# Designing an antibody Fv against a DUF2249 protein

The target is a DUF2249 domain-containing protein from Natrinema.

Target sequence: MQSPASIVDRTDAPDDRQTETIDVRSAGPPEPLQRTLETLVDLPDETVLVQRNDRVPQFLFPKLDDRGYSYETVERDDDVVTVIWRV

Starting Fv: VH: QVQLVQSGAEVKKPGASVKVSCKAFGYTFTEYAIHWVRQAPGQGLEWVGWILPSLGITNYAQKFQGRVTMTRDTSISTAYMELSRLRSDDTAVYYCARLNGDTSAFDIWGQGTMVTVSS VL: DIQMTQSPSSVSASVGDRVTIACRASESIGKYLNWYQQRPGKAPQLLIYAASSLHSGVPSRFSGSGSGTDFTLTINSLQPEDFATYYCQQFYSDNTTFGGGTKLEIK

Folding the sequences together gives this model.
């Protein structure tokens, strides 16, 4: 299984920080949104969050913008990964 | 005991507003989304929207956008749904329901609040 | 919005019968489908989640199957308490939607 850190290298996210991963596949709305935003509240600013989903989390992006996060989504064969960080 | 208890029936005139409450018992209110679903007499279930009590974030069905406001008061574990500019086809039973995060299904429903809109 | 079509809209059956209710989604929803039972004058109750998983306390005569766009609810050996209206619900999209319901009546 590929490391979540290797996915970070495919984005503009800092590649020298610790990563934390959440898997929200099989969860129905708004559970993925809730888990992602609540995880970010307690996350150290230097930690990159990797969200693994089964679809593009369209509703999440405005919430991240409002909270000052940078993010990038990578679509893969089996999932959709959104990498979230602070500059 | 886990339950959702709603406010009592309401009779309103067209053009008025109604605010229905939904009080949670027996669980941590902020851990679960609250959805609102209505049912006109003799009709099926119609989703109105949801609120995340921890964050206050909402999402409304397109049909209700601009007329519905969902709020909550976490200090008393209560969710609210307010529907404005009422018309006769808003006559329905309004349910609140808890979304269970493990099943992604509505596992607890309130008893329903009948809202009658008549001229 | 994802449209959910239930069929039939009503069915008459006898105690002991096997009944199958269909639900079709307008686009693929994977297994993100729930079934609810609503008895007259009562709030809906969860029967099945994730297309085929029985909710706690639901009798084993209820079963669900399907994925993608076509789903079924089956009731084996119908009991008097099963006469109710049944709704499917997709929870794939942010705007969850219900089927129109299937009313199961005593023959």
């Amino acid at each position: 299984m590929q490391s979540p850190a290797s996915i970070v290298d495919r984005t503009d996210a800092p590649d020298d920080r610790q990563t934390e991963t959440i898997d929200v596949r099989s969860a129905g709305p708004p559970e993925p949104l809730q888990r992602t935003l609540e995880t970010l509240v307690d996350l150290p600013d230097e930690t990159v969050l990797v969200q693994r989903n089964d679809r593009v989390p369209q509703f999440l992006f405005p919430k991240l913008d409002d909270r000052g996060y940078s993010y990038e989504t990578v679509e893969r064969d089996d999932d959709v990964v959104t990498v979230i960080w602070r500059v | 005991q886990v339950q959702l208890v709603q406010s009592g029936a309401e009779v309103k005139k067209p053009g008025a507003s109604v605010k229905v409450s939904c009080k949670a018992f027996g669980y941590t209110f902020t851990e679960y989304a609250i959805h609102w679903v209505r049912q006109a007499p003799g009709q099926g279930l119609e989703w109105v929207g949801w609120i995340l009590p921890s964050l206050g974030i909402t999402n409304y069905a397109q049909k209700f956008q601009g007329r519905v406001t969902m709020t909550r008061d976490t200090s008393i574990s209560t969710a609210y749904m307010e529907l404005s500019r009422l018309r006769s086809d808003d006559t329905a039973v309004y349910y609140c329901a808890r979304l269970n995060g493990d099943t992604s299904a509505f596992d607890i429903w309130g008893q329903g609040t009948m809202v009658t809109v008549s001229s | 919005d994802i449209q959910m079509t239930q069929s039939p809209s009503s069915v008459s059956a006898s105690v002991g019968d096997r009944v199958t209710i269909a639900c079709r989604a307008s686009e693929s929803i994977g297994k993100y489908l729930n079934w609810y039972q609503q008895r007259p004058g009562k709030a809906p109750q969860l029967l099945i989640y994730a297309a085929s998983s029985l909710h706690s306390g639901v009798p084993s005569r209820f079963s669900g199957s399907g994925s993608g766009t076509d789903f079924t609810l089956t009731i084996n050996s119908l009991q008097p308490e099963d006469f109710a209206t049944y709704y499917c619900q997709q929870f794939y999209s942010d705007n969850t939607t219900f089927g129109g319901g299937t009313k199961l009546e005593i023959k």

The site centers on a target loop, R25 to P30, that ends in a glycine and two prolines. A helix follows, carrying E31, L33, Q34, L37 and E38. Nearby lie D54 and R55 on another loop, and the helical residues F59, K63 and R67.

Binder residues are marked VH or VL and numbered sequentially along each chain; unmarked residues belong to the target. All structures and changes in binding described here are predictions, not measurements. The starting Fv is the first working design, the reference for judging substitutions until another replaces it.

## The proline pair and the adjoining helix

The first design makes VL D94S in CDR-L3, where the aspartate rests against P29. Predicted binding is essentially unchanged. Serine touches both P29 and F59, with no evident benefit, and the aspartate stays.

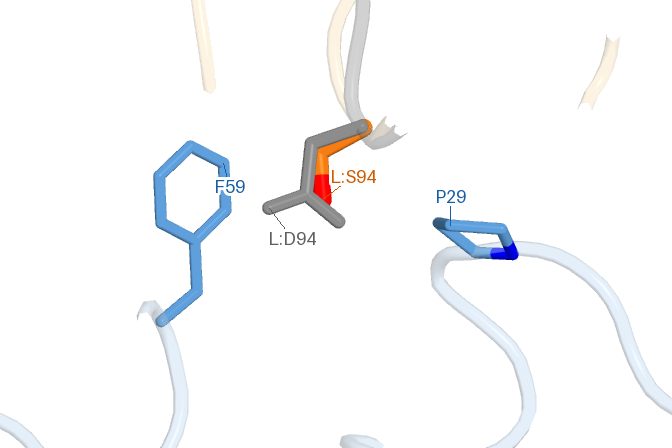
VL D94S beside P29 and F59, with the old side chain in gray, the new one in orange and target residues in blue. Dashes in these pictures mark polar contacts in a single prediction; the discussion ignores those that don't recur across predictions.

VH A33N replaces a CDR-H1 alanine that lies against P30. The calculation strongly disfavors it and yields no reliable arrangement of the complex. A polar amide may be hard to bury against the nonpolar proline ring.

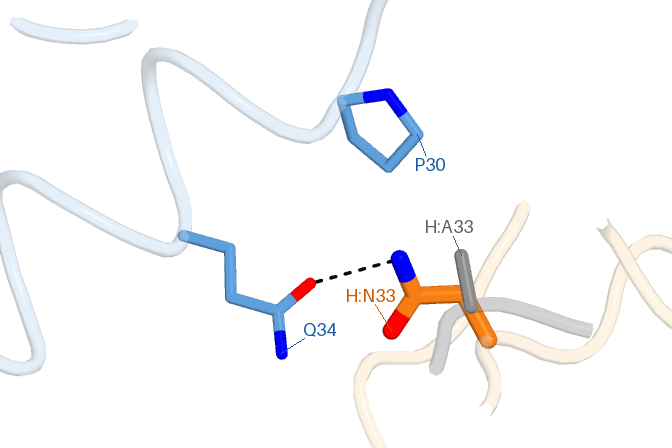
VH A33N with target P30 and Q34.

Next comes VH E31K, at a glutamate that only grazes Q34. Predicted binding is improved, and lysine enters the working design. It touches Q34 just as lightly, so direct contacts do not explain the gain. The charge reversal may suit a target helix bearing the acidic E31 and E38.

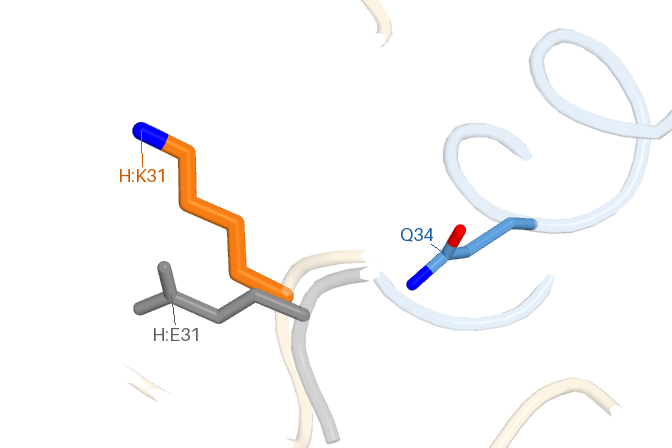
VH E31K next to target Q34.

## Either side of the central loop

One design pairs VH W50M with VL Y32Q. The tryptophan covers P30 and F59, while the tyrosine lies against S26 and G28 and hydrogen-bonds to D54 and R55. Predicted binding is greatly reduced. The modelled complex is too uncertain to show new contacts, and although losing two aromatic surfaces is a plausible cause, their shares cannot be separated.

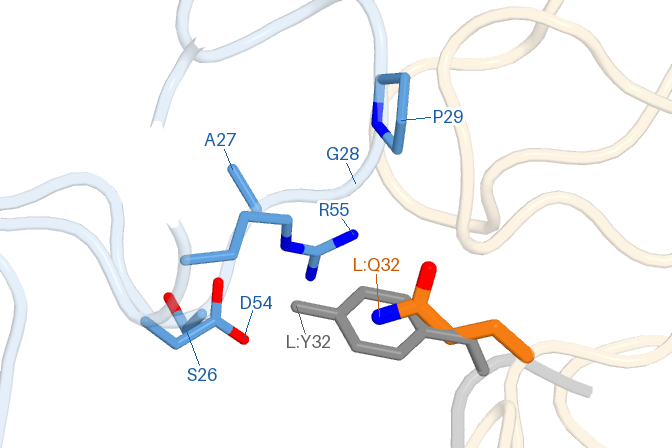
VL Y32Q with target S26 to P29, D54 and R55.

VH W50L changes only the tryptophan over P30 and F59. This design is strongly disfavored by the calculation, again without a dependable placement of the Fv. Leucine is hydrophobic too, so the position probably depends on the breadth and shape of the indole ring.

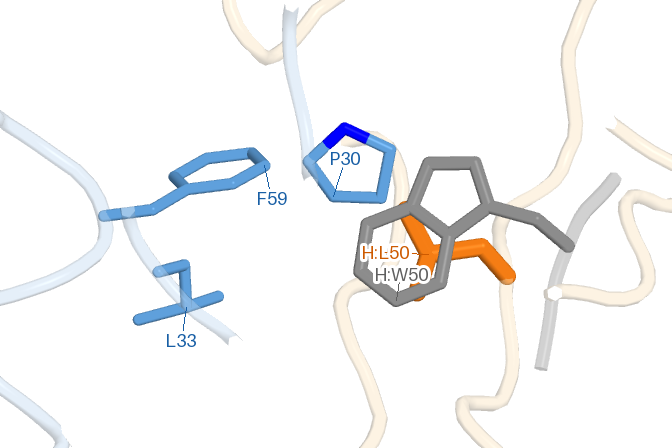
VH W50L with target P30, L33 and F59.

With VH K31Y, a tyrosine takes the place of the lysine that brushes Q34. Predicted binding is reduced, and lysine remains. Tyrosine makes no more contact than its predecessors, which fits the idea that positive charge is what helps here.

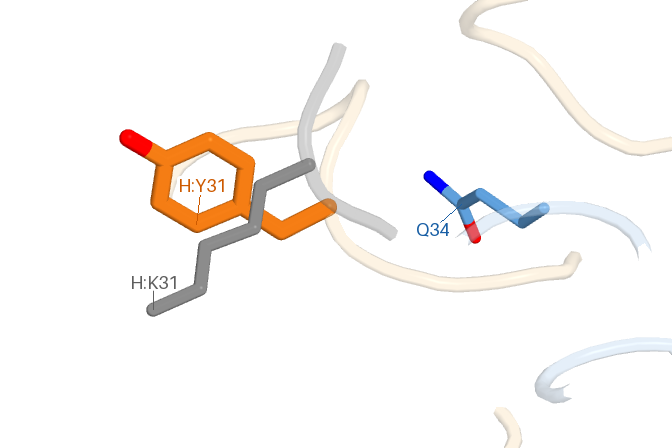
VH K31Y next to target Q34.

VL D94E lengthens the acidic side chain on P29 by one methylene. The calculation favors it, and it is carried forward. Glutamate reaches F59 as well as P29. Serine did too, so touching F59 is not the whole explanation; the longer chain may fill the space better.

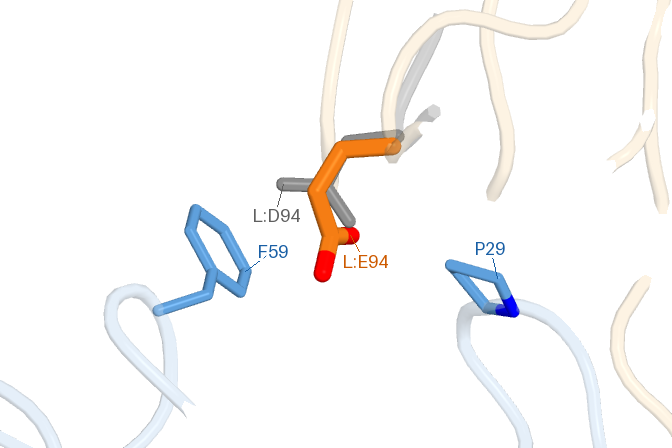
VL D94E with target P29 and F59.

VH L55D and VL Y92W arrive together. The leucine contacts L37, and the tyrosine lies along R55, to which its backbone also hydrogen-bonds. The pair is disfavored by the calculation. VH D55 forms a salt bridge with R67, VL W92 keeps both R55 interactions and adds D54, and VH L52 gains L33. However, the leucine's L37 contact and the hydrogen bond from VH S54 to E38 disappear. These losses may outweigh the gains, though either substitution could be responsible.

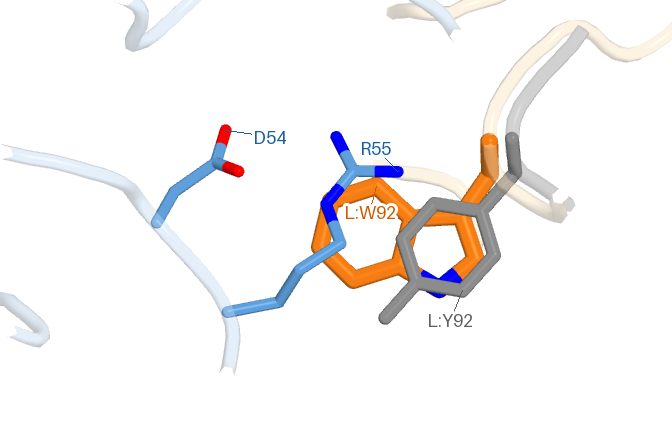
VL Y92W with target D54 and R55.

## The backbone around G28

In CDR-H3, VH S104T adds a methyl group to a serine that hydrogen-bonds to the G28 backbone. Predicted binding is reduced. Threonine keeps the bond and presses against G28, but VL F91 shifts from G28 to P29 and VL Y32 loses its bond to R55. Branching so close to the backbone may disturb these neighbors.

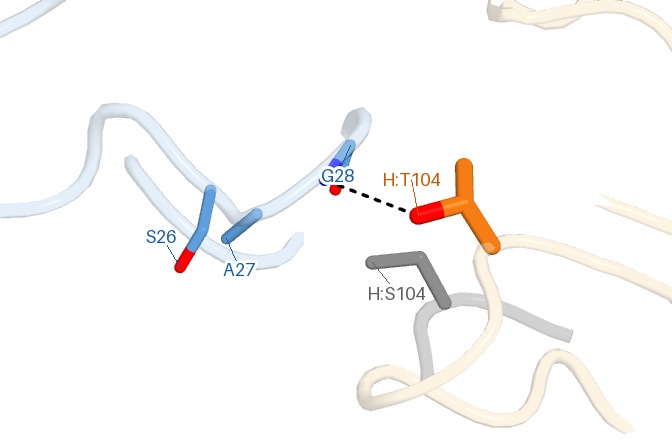
VH S104T with target S26, A27 and G28.

VL T96W puts a large ring where threonine has no persistent contact with the target. The calculation disfavors this design. Tryptophan meets P29 and hydrogen-bonds to its backbone, yet the bond between VL Y32 and R55 is again lost. The added bulk may cost more in overall fit than it gains locally.

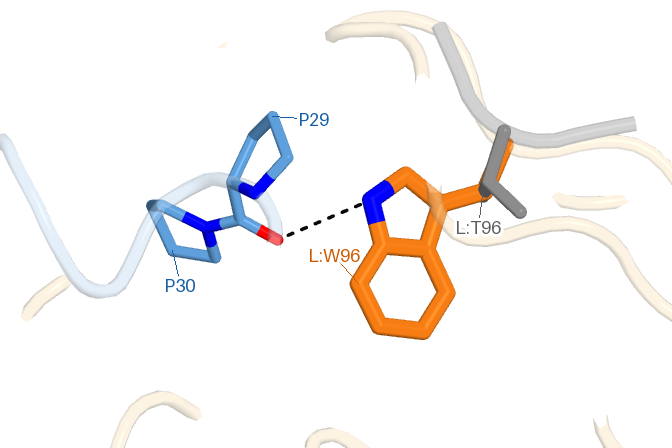
VL T96W with target P29 and P30.

The next design combines VH L99Q and VL Y32R. The leucine only skims P29 and P30; the tyrosine contacts S26 and G28 and hydrogen-bonds to D54 and R55. Predicted binding is improved, and both substitutions join the working design. VH Q99 hydrogen-bonds to the backbone of G28 and P29. VL R32 does the same at R25 and A27 and forms a salt bridge with D54, although it sits near the like-charged R55. Satisfying the loop's exposed backbone groups probably helps, but neither substitution can be credited alone.

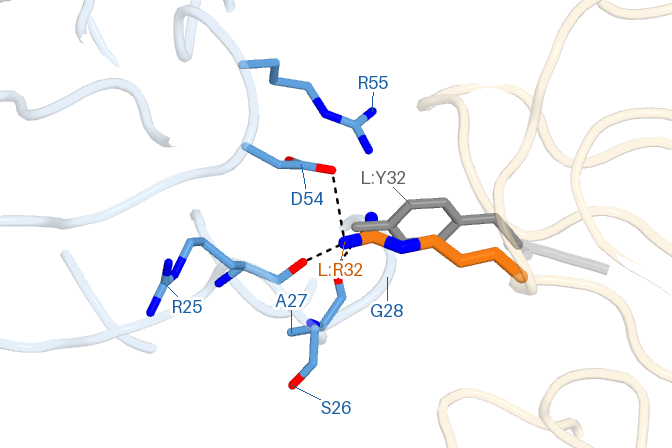
VL Y32R with target R25 to G28, D54 and R55.

VH S104N returns to the serine bonded to the G28 backbone. The calculation shows no clear preference, so serine is retained. Asparagine preserves the bond and adds contact with A27. Its tolerance suggests that threonine's difficulty lies in shape more than size.

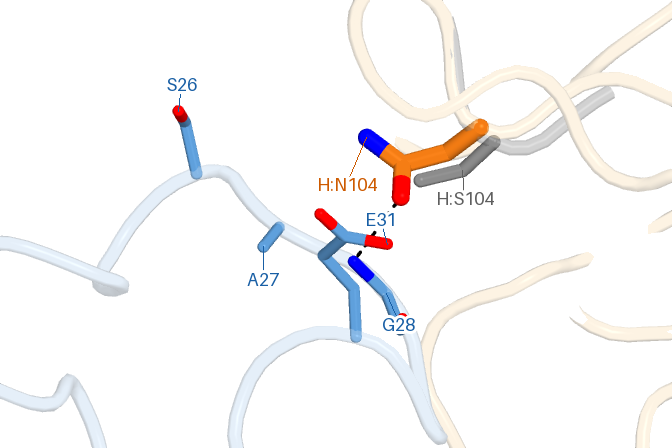
VH S104N with target S26, A27, G28 and E31.

## Packing from the loop onto the helix

VH A33I enlarges the alanine on P30. This substitution is favored by the calculation and is kept. Isoleucine contacts both P30 and target E31, and VH Q99 and VH S104 gain hydrogen bonds to that glutamate. Meanwhile, VH T30 loses a backbone bond to Q34, and VH I57 loses contact with L33. Since the similarly sized asparagine fared so poorly, nonpolar character seems to be what this position needs.

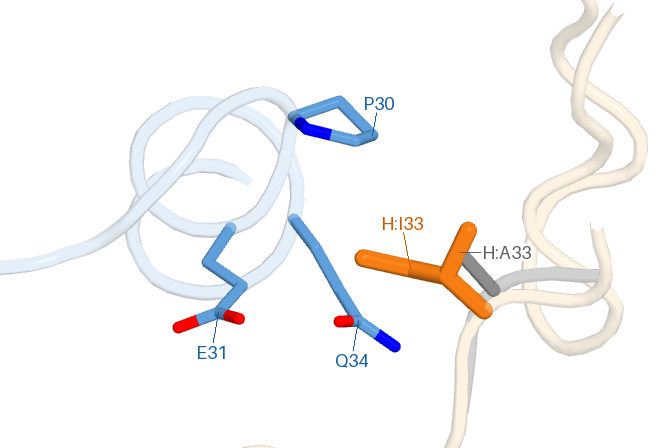
VH A33I with target P30, E31 and Q34.

VL F91G removes the ring that sits against G28. Predicted binding stays about the same, and the working design keeps phenylalanine. Glycine scarcely reaches G28 and P29, while VL E94 gains contact with P30. Either the ring contributes little or the new contact compensates.

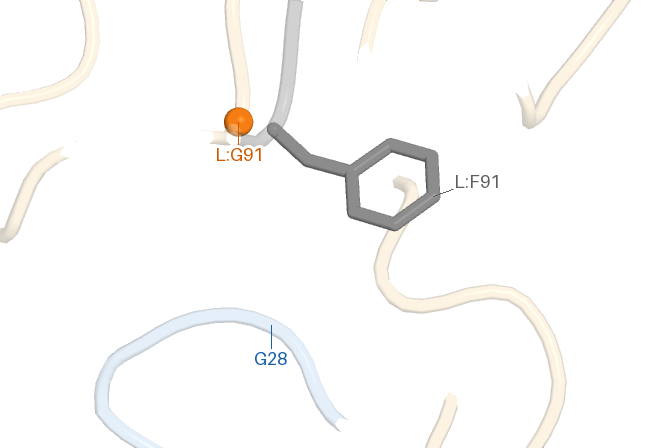
VL F91G next to target G28.

VH L52I is paired with VL E94L. Beforehand, the leucine touches P30 and Q34, and the glutamate touches P29 and F59. Predicted binding is improved, and both are adopted. Each keeps the old contacts, with VH I52 adding L33 and VL L94 adding P30. The VH K31 backbone also bonds to Q34, and contacts form from VH W50 to F59 and from VH I57 to L33. Closer nonpolar packing around the prolines is a likely reason, though the individual contributions are unknown.

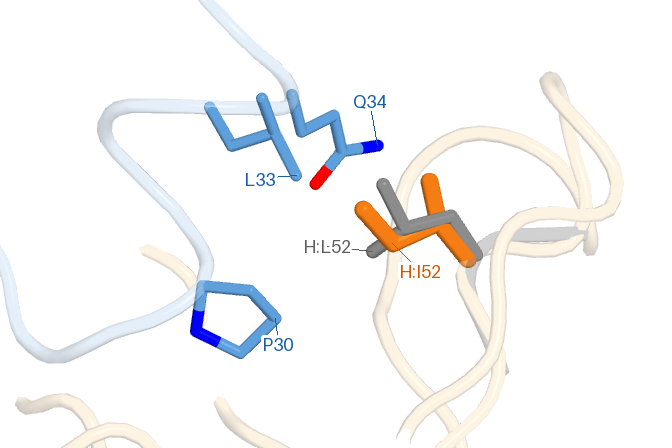
VH L52I with target P30, L33 and Q34.

## The interface as a whole

This last design is the best overall, with predicted binding greatly improved over the start and a confidently modelled interface. It carries VH E31K, VH A33I, VH L52I, VH L99Q, VL Y32R and VL D94L.

Final Fv: VH: QVQLVQSGAEVKKPGASVKVSCKAFGYTFTKYIIHWVRQAPGQGLEWVGWIIPSLGITNYAQKFQGRVTMTRDTSISTAYMELSRLRSDDTAVYYCARQNGDTSAFDIWGQGTMVTVSS VL: DIQMTQSPSSVSASVGDRVTIACRASESIGKRLNWYQQRPGKAPQLLIYAASSLHSGVPSRFSGSGSGTDFTLTINSLQPEDFATYYCQQFYSLNTTFGGGTKLEIK

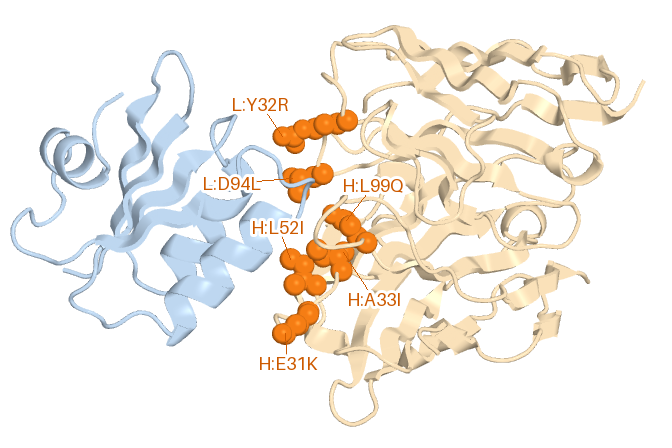
The final complex, with the target in pale blue, the binder in pale orange and side chains that differ from the start as orange spheres.

The predictions favor a nonpolar surface around P29, P30, L33 and F59, built from the broad ring of VH W50 and aliphatic side chains at VH 33, VH 52 and VL 94. Along the loop backbone they favor hydrogen-bonding partners: serine or asparagine at VH 104, and VH Q99 together with VL R32, which also pairs with D54. Beside the acidic helix, lysine is preferred at VH 31.

The calculations argue most strongly against shrinking VH W50 or placing a polar amide at VH 33. They also disfavor threonine at VH 104, tryptophan at VL 96, and VH L55D combined with VL Y92W. Each of those three designs gains contacts while losing others, so a new interaction is best judged alongside what it displaces.